Client: The target is a DNA-binding protein with this sequence: MAEYGEWNRKGASLSDVTAKKEYGVDREFIIKGINAGKLEFREGSIYGNPYIKVLRRQLEEYIAEELGKEYLNKAKNRTELRKIKKEIAEVECRLASLKLEKTALERLLEK

The starting minibinder is: SPIMRRMIRLLKFTLRAAKDLGDKGIARFTEEVIAAAKAGADDQVVWAGLKESYRRVDERMAY

Computed backbone of the complex, before any changes:
Amino acid sequence: MAEYGEWNRKGASLSDVTAKKEYGVDREFIIKGINAGKLEFREGSIYGNPYIKVLRRQLEEYIAEELGKEYLNKAKNRTELRKIKKEIAEVECRLASLKLEKTALERLLEK
Amino acid sequence: SPIMRRMIRLLKFTLRAAKDLGDKGIARFTEEVIAAAKAGADDQVVWAGLKESYRRVDERMAY
């Protein structure tokens, strides 16, 4: 089940809302995994709305078992693609900044 | 070059995604951009290739 300190590790747990976003699984799917003894869980709330937290490692194992490894790989790739989109936007901004710095420096050196 | 290394890392991600999709066209294109980057191609040329590689992968990753 959970490893020592796993619940406290950065990124090791996720809410049912995040699970829907990253893996496309709903709360009913998660509850089935809990009832089957495949997922440990903790309860929380935000603005008074209850939510369920599970361990990412256990959830991925359960998804692979129930929906297949291909499904899991596609979901993980789509989540990483969203993260990469932000990094690509940062690269664009940095290149634009470097170009402006280069142009400004060239103007100073020419005169 | 930090920015060039960053772009190569992102290109390697899009290459892996293209191979997972089984899309040989995207994979070959992305490999060519990586090769150009390693050969010292201009940052803007590599950026254009990265942007296009990402665009193609993103389009193919739609439901």

Consultant: Every structure and every effect on binding here is a computed prediction, not a measurement.

Client: After p.Phe13Ser, does the binder hold the target more or less avidly?

Consultant: More avidly, the prediction suggests, so this variant becomes the template, the best design so far and the base for further mutations. In binder helix 1, Phe13 lies against target Glu80, Leu81 and Ile84, while serine reaches only Ile84. Binder Ile3 picks up target Leu98, but binder Leu10 leaves target Ile84, and binder Asp20 loses its hydrogen bond to target Asn77. These contacts don't readily explain the gain, though the ring may crowd this spot.

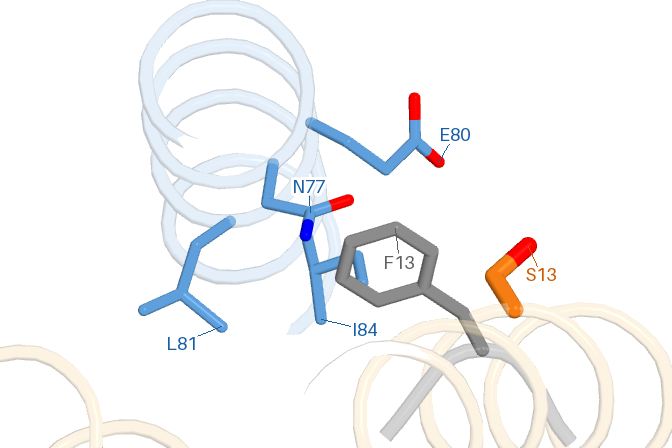
Binder p.Phe13Ser, with the old side chain gray, the new one orange, and target Asn77, Glu80, Leu81 and Ile84 blue. The close-ups each come from a single predicted structure, whose polar contacts are dashed; some don't hold up in repeat predictions, and the text doesn't count them.

Client: What is the net effect on binding when the template takes p.Tyr54Leu?

Consultant: A large predicted loss, so the template keeps tyrosine. From binder helix 3, Tyr54 spreads across target Leu81, Ile84, Lys85 and Ile88. The leucine variant has no reliable modelled placement on the target. Leucine is hydrophobic too, so I infer that the ring's reach and flat shape matter.

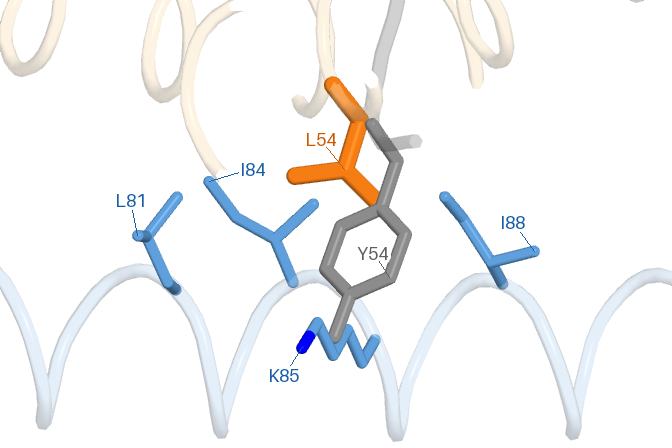
Binder p.Tyr54Leu beside target Leu81, Ile84, Lys85 and Ile88.

Client: Could p.Ile3Tyr weaken the interaction?

Consultant: Yes, it is expected to weaken it greatly, and Ile3 stays. Near the start of binder helix 1, it nestles among target Val91, Arg94, Leu95 and Leu98. With tyrosine, the bound arrangement becomes uncertain. A long ring with a polar tip may fit poorly in this mostly aliphatic patch.

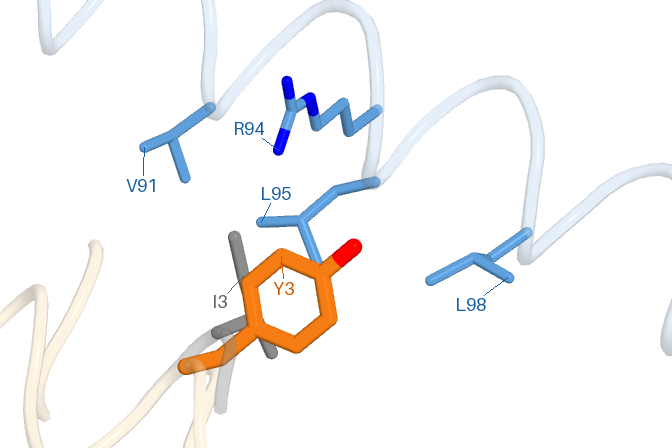
Binder p.Ile3Tyr with target Val91, Arg94, Leu95 and Leu98.

Client: With p.Met61Trp, is binding more or less avid?

Consultant: Far less avid, by prediction, so methionine remains. Met61, late in binder helix 3, rests against target Asn77, Arg78 and Leu81. No dependable complex emerges for tryptophan. Flexible methionine can presumably follow this partly polar surface in a way that a rigid double ring cannot.

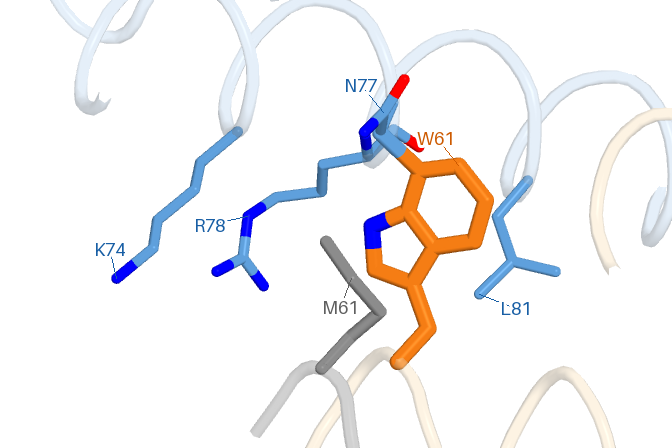
Binder p.Met61Trp near target Lys74, Asn77, Arg78 and Leu81.

Client: What does p.Leu50Phe do to binding overall?

Consultant: It brings a large computed loss and is not kept. Leu50 in binder helix 3 meets target Ile88, in the middle of the hydrophobic face. The variant's position on the target is unresolved, so I can only suggest that the larger ring crowds a spot that leucine fits.

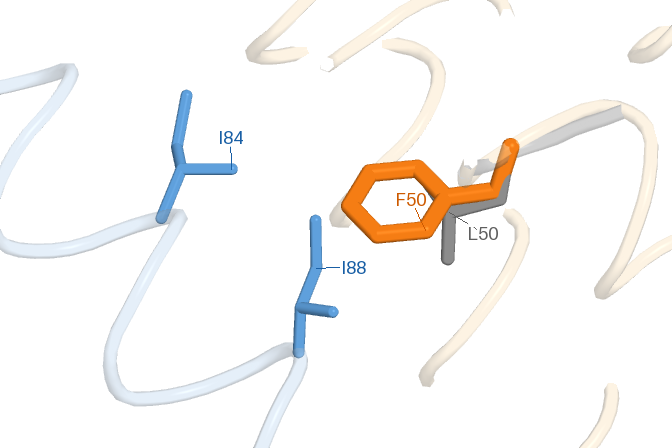
Binder p.Leu50Phe laid onto the template's pose, with target Ile84 and Ile88.

Client: Might p.Tyr54Gln loosen the interaction?

Consultant: Yes, severely in the prediction, and the template is unchanged. This variant finds no convincing way to sit on the target. Glutamine can form hydrogen bonds, as tyrosine can, but its amide is probably a poor substitute for a ring covering target Leu81, Ile84 and Ile88.

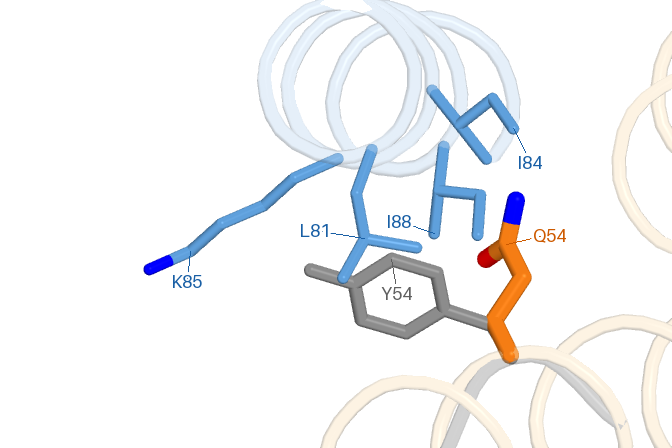
Binder p.Tyr54Gln overlaid on the template's pose, with target Leu81, Ile84, Lys85 and Ile88.

Client: After p.Thr14Phe, does the binder grip more or less tightly?

Consultant: Much less tightly, as modelled, so threonine stays. Thr14 in binder helix 1 only grazes target Ile84. A bigger residue might seem able to close that gap, but phenylalanine leaves no trustworthy bound structure. Its ring may be too large or too rigid for the space.

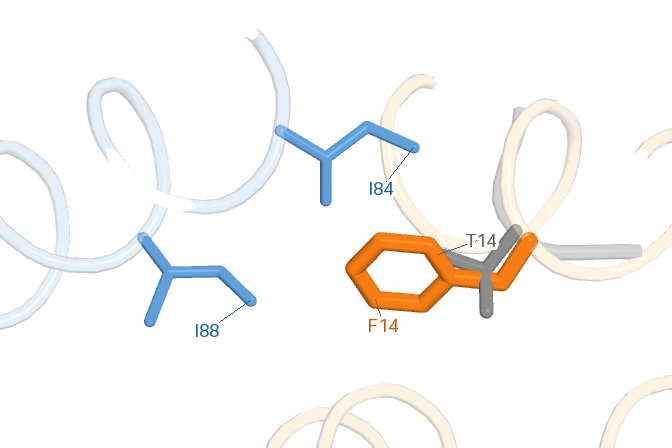
Binder p.Thr14Phe placed on the template's pose, with target Ile84 and Ile88.

Client: What is the net result of p.Tyr54Gly?

Consultant: A large loss in predicted binding, so Tyr54 is retained. Glycine removes the whole side chain that spans the target from Leu81 to Ile88, and the variant cannot be placed with confidence. Glycine also tends to destabilize helices, which could add to the cost.

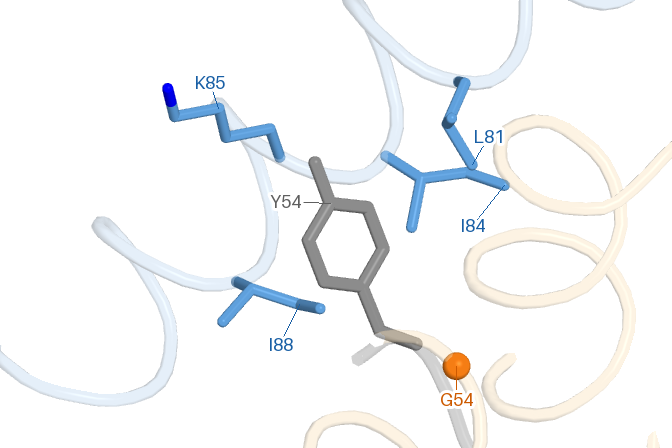
Binder p.Tyr54Gly set on the template's pose, with target Leu81, Ile84, Lys85 and Ile88.

Client: Could p.Ile3Gly weaken binding?

Consultant: Yes, the predicted weakening is large, and the template stands. No side chain remains to fill the patch around target Val91 and Leu95, and the docking is uncertain. Since tyrosine also fares badly, binder position 3 seems to prefer a medium-sized hydrophobic residue.

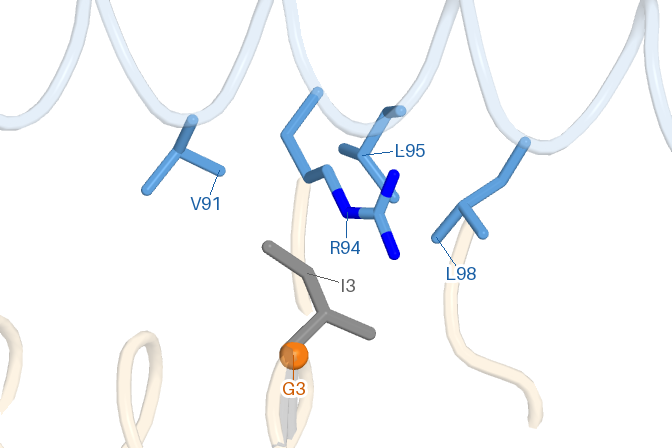
Binder p.Ile3Gly laid onto the template's pose, with target Val91, Arg94, Leu95 and Leu98.

Client: Does p.Arg9Phe make the binder more or less avid?

Consultant: Less avid, it is predicted, so arginine stays. Arg9 in binder helix 1 pairs with target Glu87 in the starting design, but has no stable target contact in the template, and phenylalanine makes none either. Elsewhere, binder Ile3 loses target Leu98 and binder Trp47 loses target Ile88. The cause looks indirect; perhaps a positive charge near Glu87 still helps.

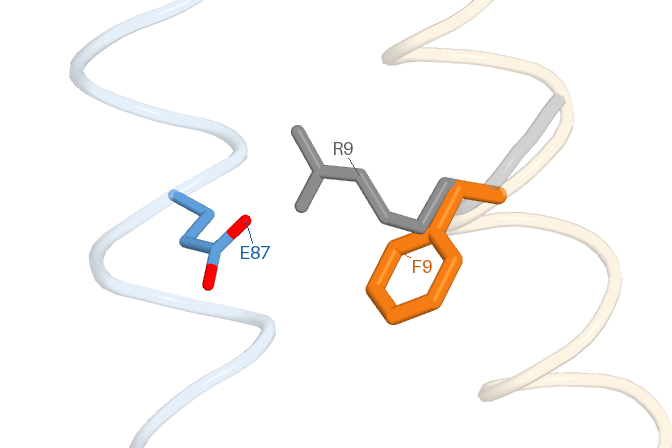
Binder p.Arg9Phe shown with target Glu87.

Client: On balance, how does p.Trp47Phe affect binding?

Consultant: It gives a predicted gain, and this variant, which carries Ser13 too, becomes the template. In binder helix 3, either ring contacts target Ile88, Val91, Glu92 and Leu95. Binder Lys51 gains a salt bridge to target Glu92, while binder Ile3 and Asp58 lose touch with target Leu98 and Leu81, respectively. The smaller ring may cover the same patch while leaving room for the charges to pair.

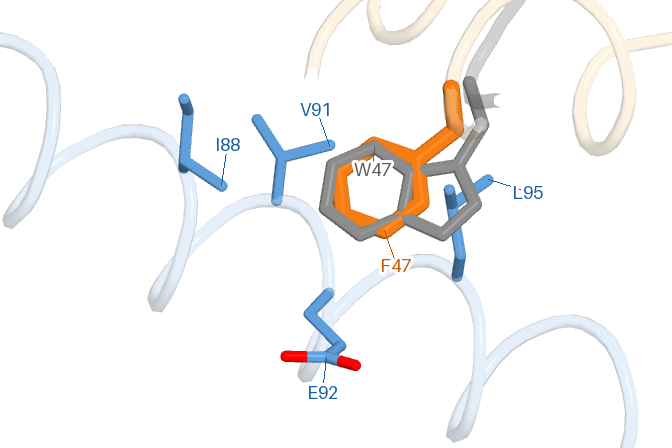
Binder p.Trp47Phe beside target Ile88, Val91, Glu92 and Leu95.

Client: Might p.Leu10Asp weaken the hold on the target?

Consultant: Yes, sharply according to the prediction, so leucine is kept. Leu10 in binder helix 1 leans on target Glu87. The aspartate variant has no clear binding mode. A likely reason is that it trades a nonpolar contact for a negative charge next to another negative charge.

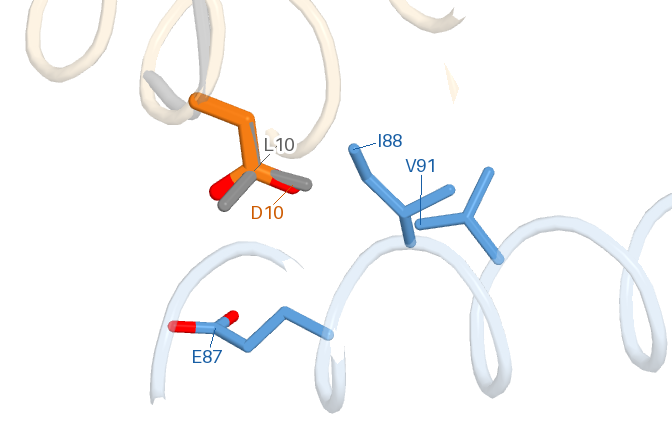
Binder p.Leu10Asp overlaid on the template's pose, with target Glu87, Ile88 and Val91.

Client: After p.Tyr54Asp, is binding tighter or looser?

Consultant: Looser, as computed, and tyrosine stays. Binder Asp54 forms a salt bridge with target Lys85 and still touches Ile88, but gives up Leu81 and Ile84. Binder Asp58 also pairs with target Lys85, while binder Met61 loses target Asn77. Charge pairing may explain why the loss is milder than for the other mutations here, although the template differs too. It apparently cannot replace the ring's broad coverage.

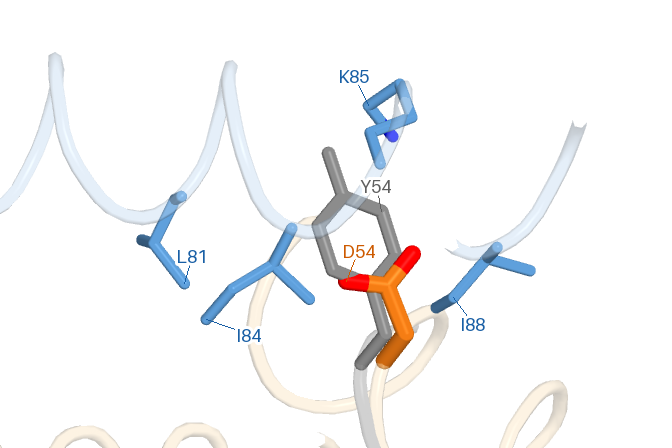
Binder p.Tyr54Asp with target Leu81, Ile84, Lys85 and Ile88.

Client: What is the net effect of p.Ala17Ile?

Consultant: A gain in predicted binding, so Ile17 joins Ser13 and Phe47 in the template. Ala17 in binder helix 1 hardly reaches target Leu81, whereas isoleucine settles against Asn77, Glu80 and Leu81. Hydrogen bonds appear from binder Arg16 to target Asn77, and from binder Asp20 to target Asn73 and Asn77. Binder Lys51 loses its bridge to target Glu92, and binder Tyr54 loses target Ile84. Filling the gap plausibly steadies this end of the helix enough to outweigh that.

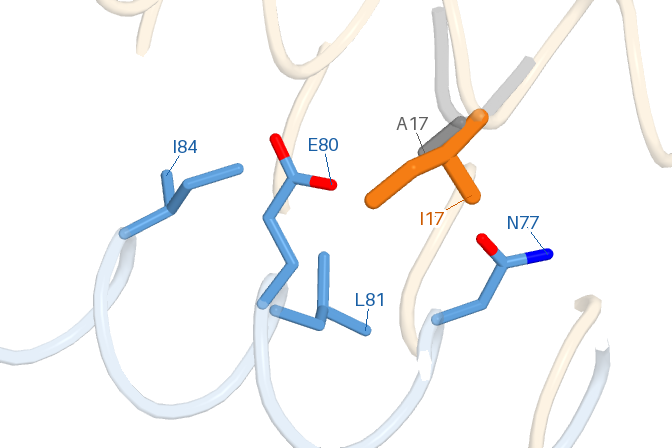
Binder p.Ala17Ile near target Asn77, Glu80, Leu81 and Ile84.

Client: Could p.Ile17Asn weaken the interaction?

Consultant: Yes, it is expected to, so isoleucine remains. Asparagine merely brushes target Asn77, Glu80, Leu81 and Ile84. The hydrogen bonds from binder Arg16 to target Asn77 and binder Asp20 to target Asn73 disappear, and binder Asp58 leaves target Leu81. Binder Tyr54 does regain target Ile84 and hydrogen-bonds to the backbone of target Leu81. Asparagine is only somewhat smaller than isoleucine, which suggests that nonpolar bulk is what counts here.

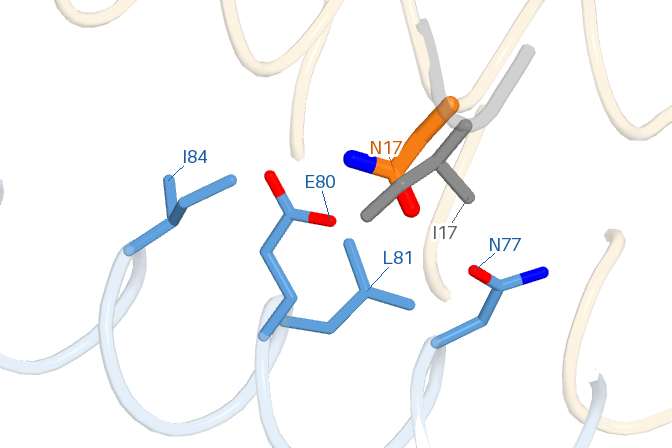
Binder p.Ile17Asn beside target Asn77, Glu80, Leu81 and Ile84.

Client: With p.Thr14Leu, does the binder bind more or less avidly?

Consultant: Apparently neither; predicted binding is about the same, and the template keeps threonine. Leucine turns a glancing touch on target Ile84 into real packing, but binder Ile17 loses target Leu81, so the changes may cancel. Binder position 14 seems to tolerate leucine better than phenylalanine, though those variants come from different templates.

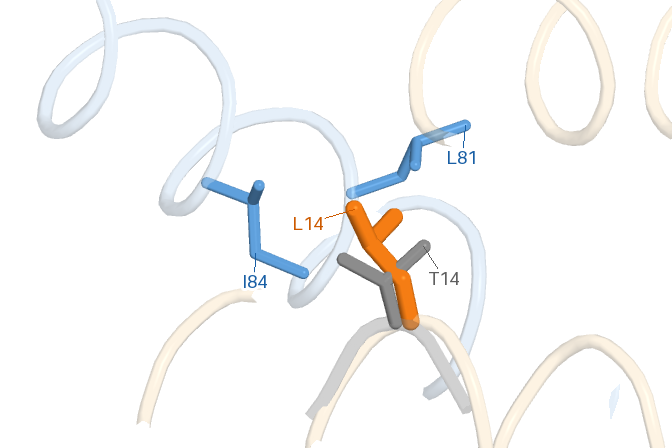
Binder p.Thr14Leu with target Leu81 and Ile84.

Client: Which design is best overall?

Consultant: The one combining p.Phe13Ser, p.Ala17Ile and p.Trp47Phe. Its predicted binding is far better than the starting design's, and its interface is modelled with confidence. Its sequence is: SPIMRRMIRLLKSTLRIAKDLGDKGIARFTEEVIAAAKAGADDQVVFAGLKESYRRVDERMAY

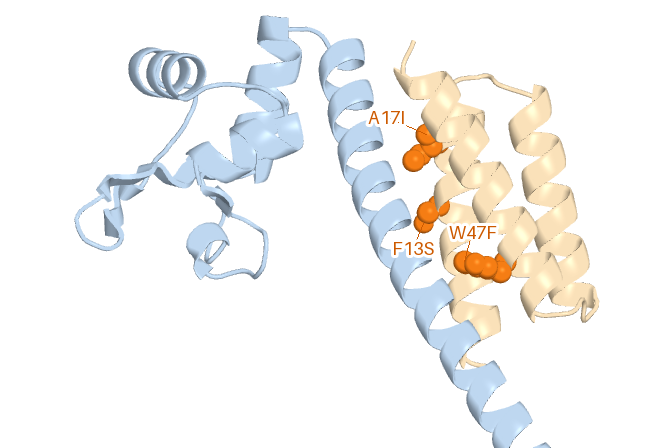
The whole final complex, with the target pale blue, the binder pale orange and the side chains that differ from the start as orange spheres.

Client: What does this target want from a binder?

Consultant: The predictions favor covering the target's helical stripe of Leu81, Ile84, Ile88, Val91 and Leu95 with side chains of well-matched size. On binder helix 1, that means aliphatic Ile3, Leu10 and Ile17, with small serine rather than phenylalanine at 13. On binder helix 3, it means phenylalanine over tryptophan at 47, leucine at 50, the tyrosine ring at 54 and flexible methionine at 61. Polar contacts line the edges: binder Arg6 pairs with target Glu87 and Glu90, binder Arg16 and Asp20 hydrogen-bond to target Asn77, and Asp20 also reaches target Asn73.

In the binder, the predictions disfavor aromatic replacements at 3, 9, 14, 50 and 61, glycine at 3, a negative charge at 10, a polar amide at 17 and loss of the ring at 54. Added bulk appears to pay only where there is a gap it can fill without displacing a neighbor.